Researcher: The target is holo-[acyl-carrier-protein] synthase, with this sequence: MMPTGTGIDIVEVERIKTILAQKNGPRFMQKILHASEISECQSYSNQAAYVAKRFAVKEAMAKALGTGIGTQLAFTDMYVEHDALGKPELKFTQDCTQRLNLQDKHVLLSIADEAAYAVAHVMLFAK

The starting antibody Fv, numbered sequentially along each chain, is: VH: QVHLQQSGAELLRPGTSVKMSCKASGYNFTSYDLGWTKQRPGHGLEWIGDILPGLSVINYNEKFKGKATLTADKSSSTAYMQFSSLTSEDSAIYYCARDDGNPSDEDDEDYWGQGTSVTVSS VL: DIILTQDELSNPVTSGESVSISCRSSKSLLSNKGGDNLNWFLQRPGQSPQLLIYLASNRESGVSDRFSGSGSGTDFTLEISRVKAEDVGVYYCQQDLGAQLTFGGGTKLEIK

Predicted complex (target, then binder):
């Protein structure tokens, strides 16, 4: 089985922290995070790291598809959940899944971070 | 001394495209949202979209998806908005504006460009 | 989309009087962090809009203390005391709660 796409993105946490400190910080979160992620983020002490990881994930997915973020794939169309073992999984709204035929794809996700950076890698496979 | 300088007035034919500019000075261009707003003569304000140049985060009003394209050139501190397939309904003044960024900085204010007048006629 | 409704003023205002301008939202503008995401702008004739009030009640730097914002949730008011000729123009409310910004239809202030 051959991958049909791959994408990687790296994000500086301090850049996210600076944006979140602005008057527009809450609105930036609304632009990047799905509603479920906004709720989850409220419980985190380091919200900048949380948002940096989600931003990196969503950019990596856009690169793997080759669409970029835009009319076909928006930031808020995507959200991350974790399985019972804590493995991150990328999920999509119903509209997005239908629009991009994501029901026909396996979407694999890996996230790594350090104090200064968040990195995400996405691989796509046909089912 | 934040300043947003917009490009000059445009007179265009239906079916063509226009790309207008907004040159920013006096602040860190990559750190603030820059938004675009439409105002037709005798009408109110209508938000088109915004761009955060440092991360290239772009958000559009649904009405303008596919119609407007927002870009930014970090090296020249200039934002651009392109409208395609012009009609008479696109005749308006278009404003760029920087959002007030830091709530703890009392000198950090909203700033609007002077507007770009677009007239679409045959 | 969040719809903002502004009423028209029924009559021109006498200089020196006070006026109230209303803005009603189709949804609550109160954020999870406890602020109301409602801004007020003035557009004077022939000029770009100017921010007056942010987060419903905070006066922007350099704005006269004659301007006061109040309200919460879905109902907001801009109060202008001792109205002057320089206050003539159209007043817009704007919500910035989510990614989609909207403006109210505007309220024109005229002085007789």
């Amino acid at each position: 089985m051959m991958p049909t796409g791959t994408g990687i993105d790296i994000v500086e946490v301090e850049r996210i922290k600076t944006i979140l400190a602005q008057k527009n910080g809450p609105r930036f979160m609304q632009k990047i995070l799905h509603a479920s992620e906004i709720s989850e983020c409220q419980s985190y002490s380091n919200q900048a790291a949380y948002v940096a990881k989600r931003f990196a994930v969503k950019e990596a997915m856009a690169k793997a598809l080759g669409t970029g973020i835009g009319t076909q794939l928006a930031f808020t169309d995507m959200y991350v959940e974790h399985d019972a073992l804590g493995k991150p999984e990328l999920k999509f709204t119903q509209d997005c899944t239908q629009r991009l035929n994501l029901q026909d794809k396996h979407v694999l996700l890996s996230i790594a971070d350090e104090a200064a950076y968040a990195v995400a890698h996405v691989m796509l496979f046909a089912k | 001394q934040v300043h947003l300088q917009q490009s000059g007035a445009e007179l265009l034919r239906p079916g063509t495209s226009v790309k207008m500019s907004c040159k920013a000075s006096g602040y860190n261009f990559t750190s603030y949202d820059l938004g675009w707003t439409k105002q037709r003569p005798g009408h109110g304000l209508e938000w088109i979209g915004d761009i955060l140049p440092g991360l290239s985060v772009i958000n559009y009003n649904e009405k303008f998806k596919g119609k407007a394209t927002l870009t930014a050139d970090k090296s020249s501190s200039t934002a651009y908005m392109q409208f395609s397939s012009l009609t008479s309904e696109d005749s308006a003044i278009y404003y760029c504006a920087r959002d007030d960024g830091n709530p703890s900085d009392e000198d950090d204010e909203d700033y609007w460009g002077q507007g770009t007048s677009v007239t679409v006629s045959s | 989309d969040i719809i903002l409704t502004q009423d028209e003023l029924s009559n021109p205002v006498t200089s020196g009087e006070s006026v109230s301008i209303s803005c009603r939202s189709s949804k609550s503008l109160l954020s999870n962090k406890g602020g109301d995401n409602l801004n007020w702008f003035l557009q004077r004739p022939g000029q770009s809009p100017q921010l007056l009030i942010y987060l419903a009640s905070n006066r922007e730097s350099g704005v006269s203390d004659r301007f006061s914002g109040s309200g919460s949730g879905t109902d907001f008011t801009l109060e202008i005391s001792r109205v002057k000729a320089e206050d003539v123009g159209v007043y817009y409310c704007q919500q910035d709660l989510g990614a989609q910004l909207t403006f109210g239809g505007g309220t024109k202030l005229e002085i007789k």

Modeller: Every structure and binding effect here comes from computation rather than measurement.

Researcher: What is the verdict on D to Y at heavy position 100?

Modeller: Predicted to be neutral. The aspartate rests against target K23, and the tyrosine reaches target N24 as well. Heavy Y32 also gains contact with target Q22, but heavy G101 loses its backbone hydrogen bond to target K23. These changes may offset each other, and the starting design remains the baseline.

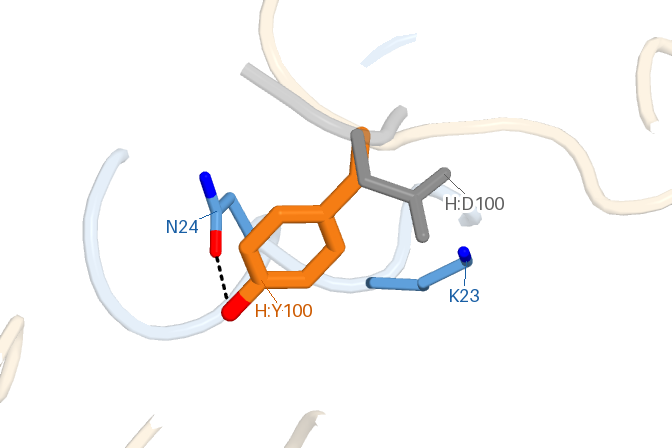
Heavy D to Y at position 100, with the old side chain gray, the new one orange, and target K23 and N24 blue. These views use one predicted model apiece and draw its polar contacts as dashes; some don't hold up in repeat predictions, and the text doesn't count them.

Researcher: Is D to N at heavy position 50 a gain or a loss for binding?

Modeller: A large predicted loss, so the aspartate stays. It forms salt bridges with target R27 and K31, whereas the mutant cannot be placed reliably on the target. Asparagine is nearly the same size but uncharged, which suggests that the negative charge matters here.

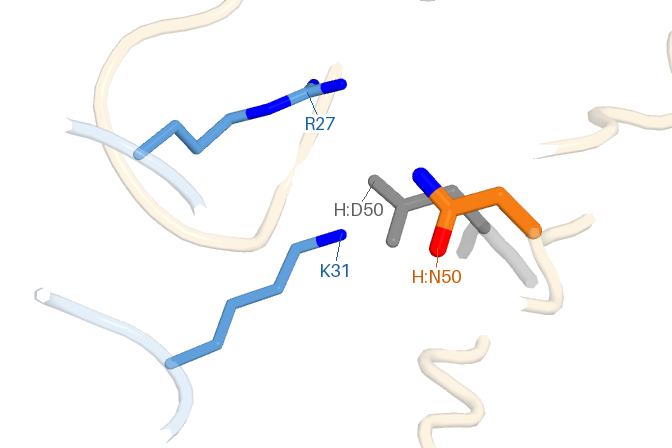
Heavy D to N at position 50, with target R27 and K31.

Researcher: Is S to G at heavy position 31 harmful or helpful to the complex?

Modeller: Neither; it is modelled as roughly neutral. This CDR-H1 residue hydrogen-bonds to target Q22 through its backbone, and glycine does the same, so the side chain appears dispensable. The baseline keeps serine.

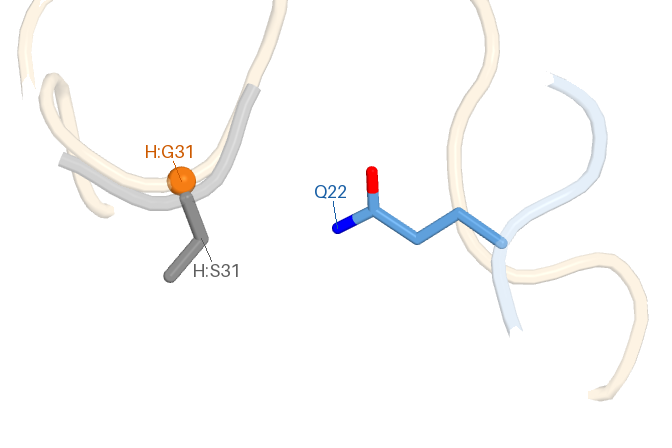
Heavy S to G at position 31, with target Q22.

Researcher: Tighter or looser binding after S to D at light position 31?

Modeller: Tighter, by prediction, and this mutant becomes the baseline. The serine, in CDR-L1, has no consistent contact with the target, and the aspartate only grazes target P26. A negative charge may suit a stretch of the target rich in lysine and arginine, but the direct contacts do not explain the gain.

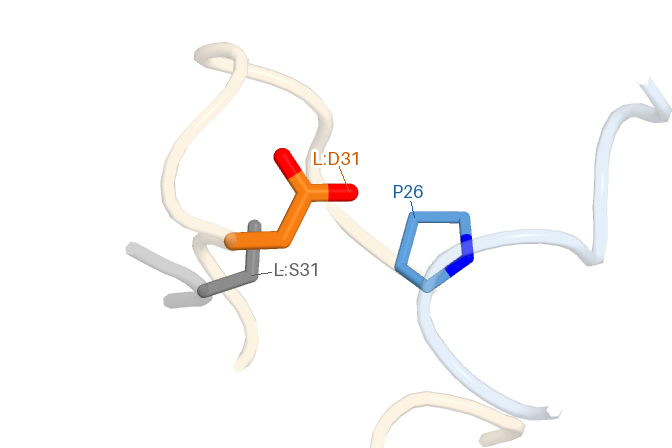
Light S to D at position 31, with target P26.

Researcher: Is complex formation favoured or disfavoured by Y to R at light position 54?

Modeller: Disfavoured in the prediction. This framework tyrosine lies against target K23. Arginine keeps that contact but brings its own positive charge close to the lysine's, so repulsion is the likely cost. Tyrosine is retained.

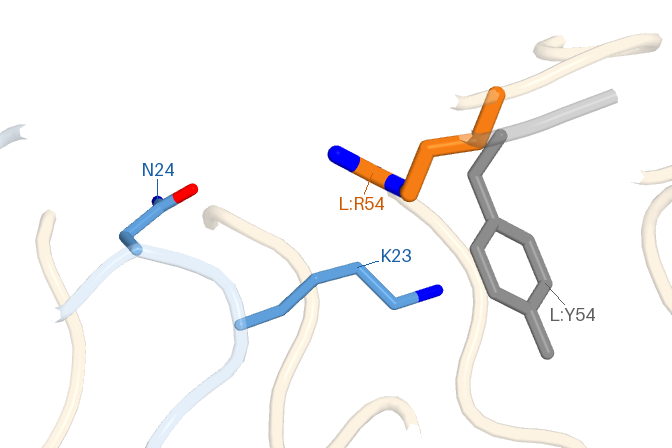
Light Y to R at position 54, with target K23 and N24.

Researcher: What is the verdict on V to D at heavy position 57?

Modeller: Predicted to be severely detrimental. The valine, in CDR-H2, nestles against target I32, F55 and F75, and with aspartate no dependable bound arrangement emerges. Pressing a carboxylate into that hydrophobic patch would probably strip it of water without offering a polar partner. The baseline is unchanged.

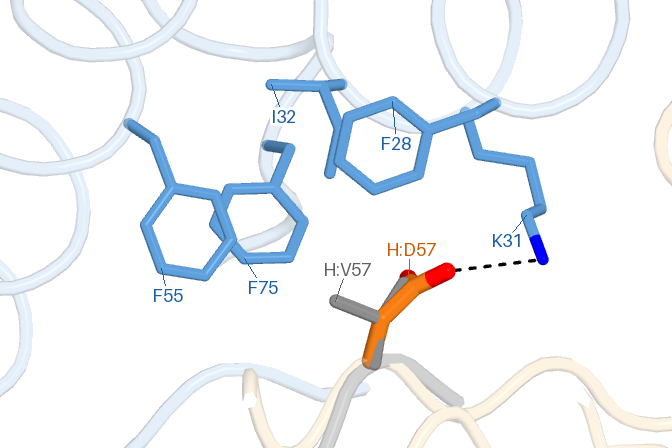
Heavy V to D at position 57, with target F28, K31, I32, F55 and F75.

Researcher: Is A to M at light position 99 a gain or a loss?

Modeller: A wash, as computed. Both residues hydrogen-bond through the CDR-L3 backbone to target R27 and touch target K31, while methionine extends to target Q30. Elsewhere, heavy V57 meets target K31, light E60 forms a salt bridge with target K23, and the light L97 backbone hydrogen-bonds to target Q30. The added contacts bring no clear advantage, so alanine stays.

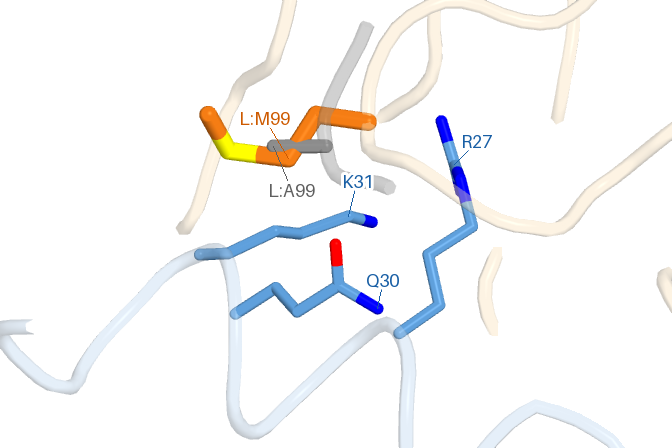
Light A to M at position 99, with target R27, Q30 and K31.

Researcher: Is D to P at heavy position 50 harmful or helpful?

Modeller: Very harmful, according to the prediction, and it is not kept. Proline cannot make the aspartate's salt bridges to target R27 and K31, and no convincing complex appears. Its ring may also strain the CDR-H2 backbone, but since asparagine fails too, the missing charge is the simpler explanation.

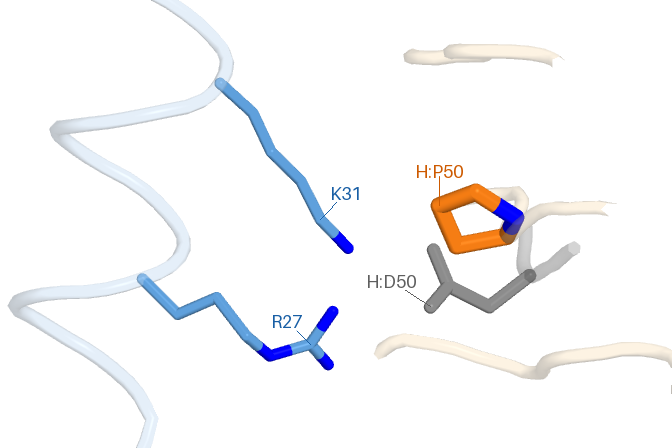
Heavy D to P at position 50, with target R27 and K31.

Researcher: Tighter or looser after V to I at heavy position 57?

Modeller: Looser, as modelled. Isoleucine preserves the contacts with target I32, F55 and F75 and adds target F28, but heavy L52 loses touch with target I19. The extra bulk may disturb the neighbouring packing. Together with the aspartate result, this suggests that size matters here as well as hydrophobicity. Valine remains.

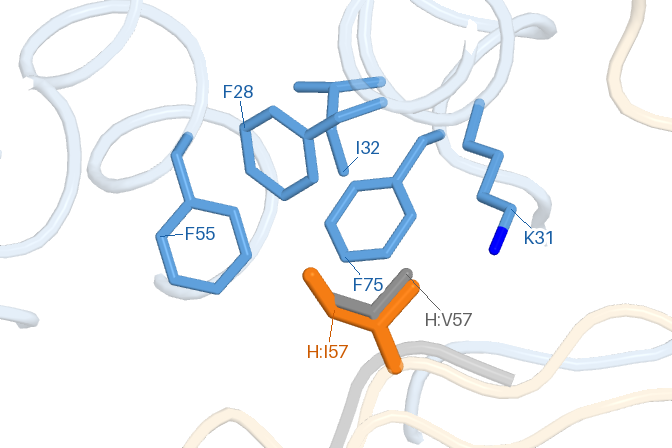
Heavy V to I at position 57, with target F28, K31, I32, F55 and F75.

Researcher: Does D to Y at light position 96 favour or disfavour the complex?

Modeller: Neither; predicted formation is about the same. The CDR-L3 aspartate only skims target N24 and R27, and tyrosine brushes those and target K23 just as lightly. Neither seems closely engaged in this baseline, which keeps its aspartate.

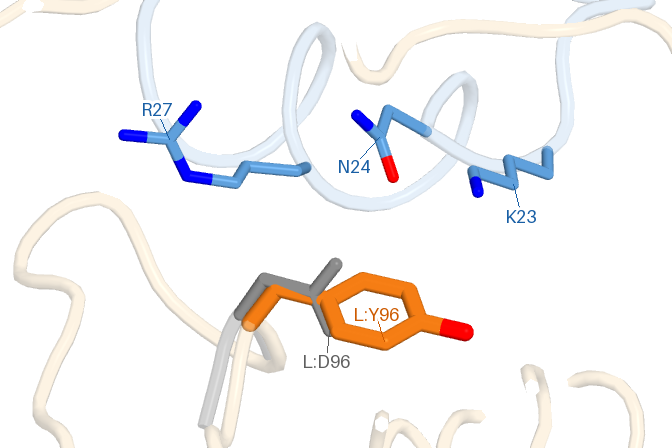
Light D to Y at position 96, with target K23, N24 and R27.

Researcher: And the verdict on K to R at light position 33?

Modeller: Predicted to be beneficial. The CDR-L1 lysine makes only glancing contact with target Q47. Arginine instead hydrogen-bonds to the backbone of target Q22 and K23 and leans on target P26. Both are positive, so the gain plausibly comes from arginine's longer reach and its flat guanidinium group, which can donate hydrogen bonds to neighbouring carbonyls. This replacement joins light D31 in the baseline.

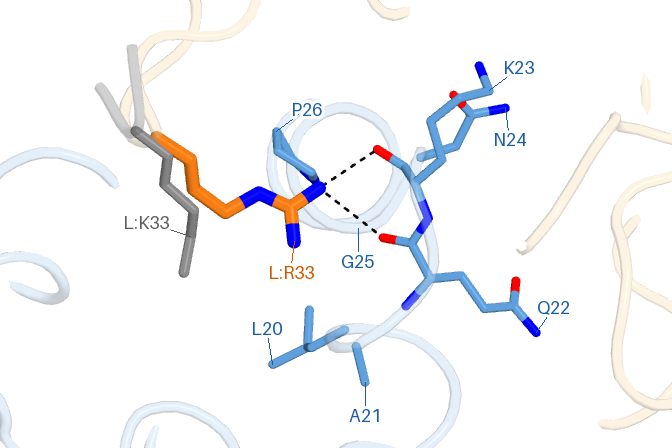
Light K to R at position 33, with target residues L20 through P26.

Researcher: Is G to K at heavy position 101 a gain or a loss?

Modeller: Seemingly neither, going by the prediction. The backbone hydrogen bond between this CDR-H3 residue and target K23 survives, and the new side chain also lies along that lysine. Heavy D100 gains hydrogen bonds to the backbone of target K23 and N24 and settles against N24, while heavy D99 loses its hydrogen bond to that asparagine. This looks like a reshuffling without net benefit, and glycine stays.

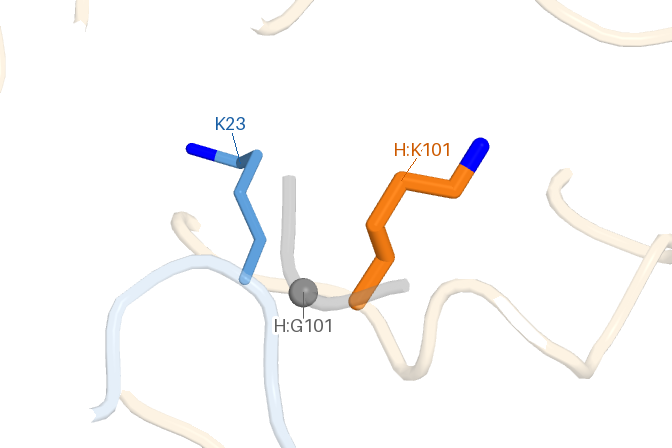
Heavy G to K at position 101, with target K23.

Researcher: Does E to K at heavy position 109 harm or help the complex?

Modeller: Neither; the computed effect is roughly neutral. Although the position belongs to CDR-H3, neither side chain keeps up any contact with the target, which is probably why reversing the charge matters so little. The baseline retains glutamate.

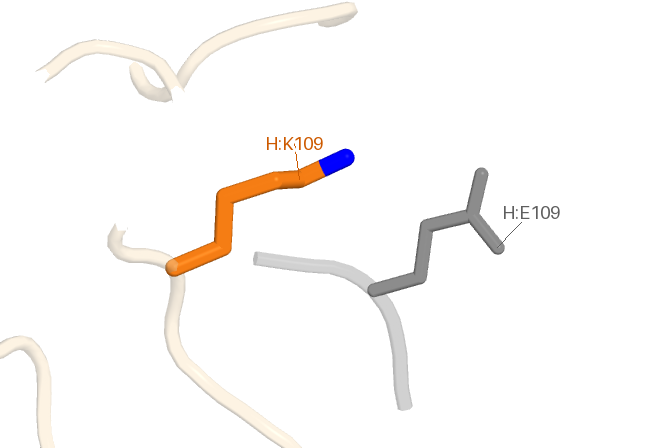
Heavy E to K at position 109, with the old binder laid onto the new pose and no target residue close enough to draw.

Researcher: Tighter or looser after G to S at light position 98?

Modeller: Neither, really, in the prediction. Glycine and serine both hydrogen-bond to target R27 through the backbone, so the small added side chain seems to be tolerated. Light A99 picks up contact with target Q30 without clear benefit, and glycine is kept.

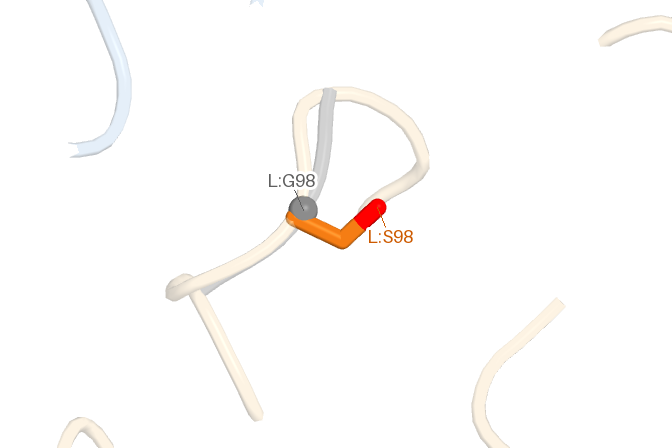
Light G to S at position 98, with no target residue close enough to draw.

Researcher: Which design is best overall?

Modeller: The one carrying S to D at light position 31 and K to R at light position 33, with the heavy chain unchanged. It is predicted to be far better than the start, and its interface is modelled with confidence. Its sequence is: VH: QVHLQQSGAELLRPGTSVKMSCKASGYNFTSYDLGWTKQRPGHGLEWIGDILPGLSVINYNEKFKGKATLTADKSSSTAYMQFSSLTSEDSAIYYCARDDGNPSDEDDEDYWGQGTSVTVSS VL: DIILTQDELSNPVTSGESVSISCRSSKSLLDNRGGDNLNWFLQRPGQSPQLLIYLASNRESGVSDRFSGSGSGTDFTLEISRVKAEDVGVYYCQQDLGAQLTFGGGTKLEIK

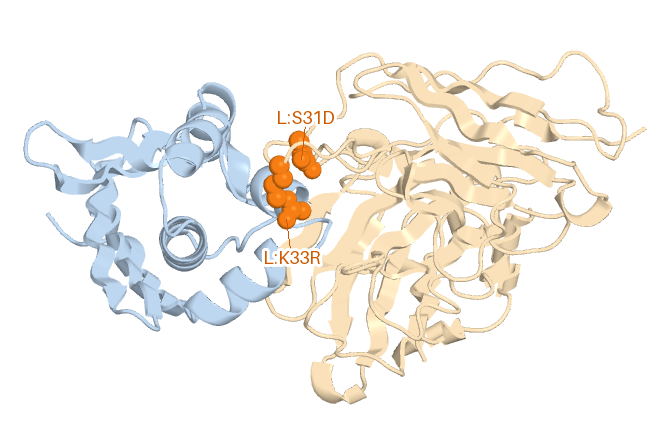
The whole final complex, with the target pale blue, the binder pale orange, and the changed side chains, light D31 and R33, as orange spheres.

Researcher: What does this target want from a binder?

Modeller: The predictions favour acidic side chains facing target R27 and K31, supplied by heavy D50 and D33, and hydrophobic ones against target I19, F28, I32, F55 and F75, supplied by heavy L52, L55 and V57. Of these heavy positions, only 50 and 57 are probed by mutants, and they prefer aspartate and a compact valine respectively.

Around target Q22 through P26, the predictions favour aspartate at light 31 and an arginine at light 33 that reaches the target backbone. Target K23 sits against light Y54 and, in the final complex, forms a salt bridge with light D96. Heavy 31 and 101 and light 98 and 99 hydrogen-bond through their backbones and tolerate the replacements tried.

The predictions argue against removing the charge at heavy 50, adding negative charge or bulk at heavy 57, and placing a positive charge at light 54. Extra contacts alone do not promise tighter predicted binding.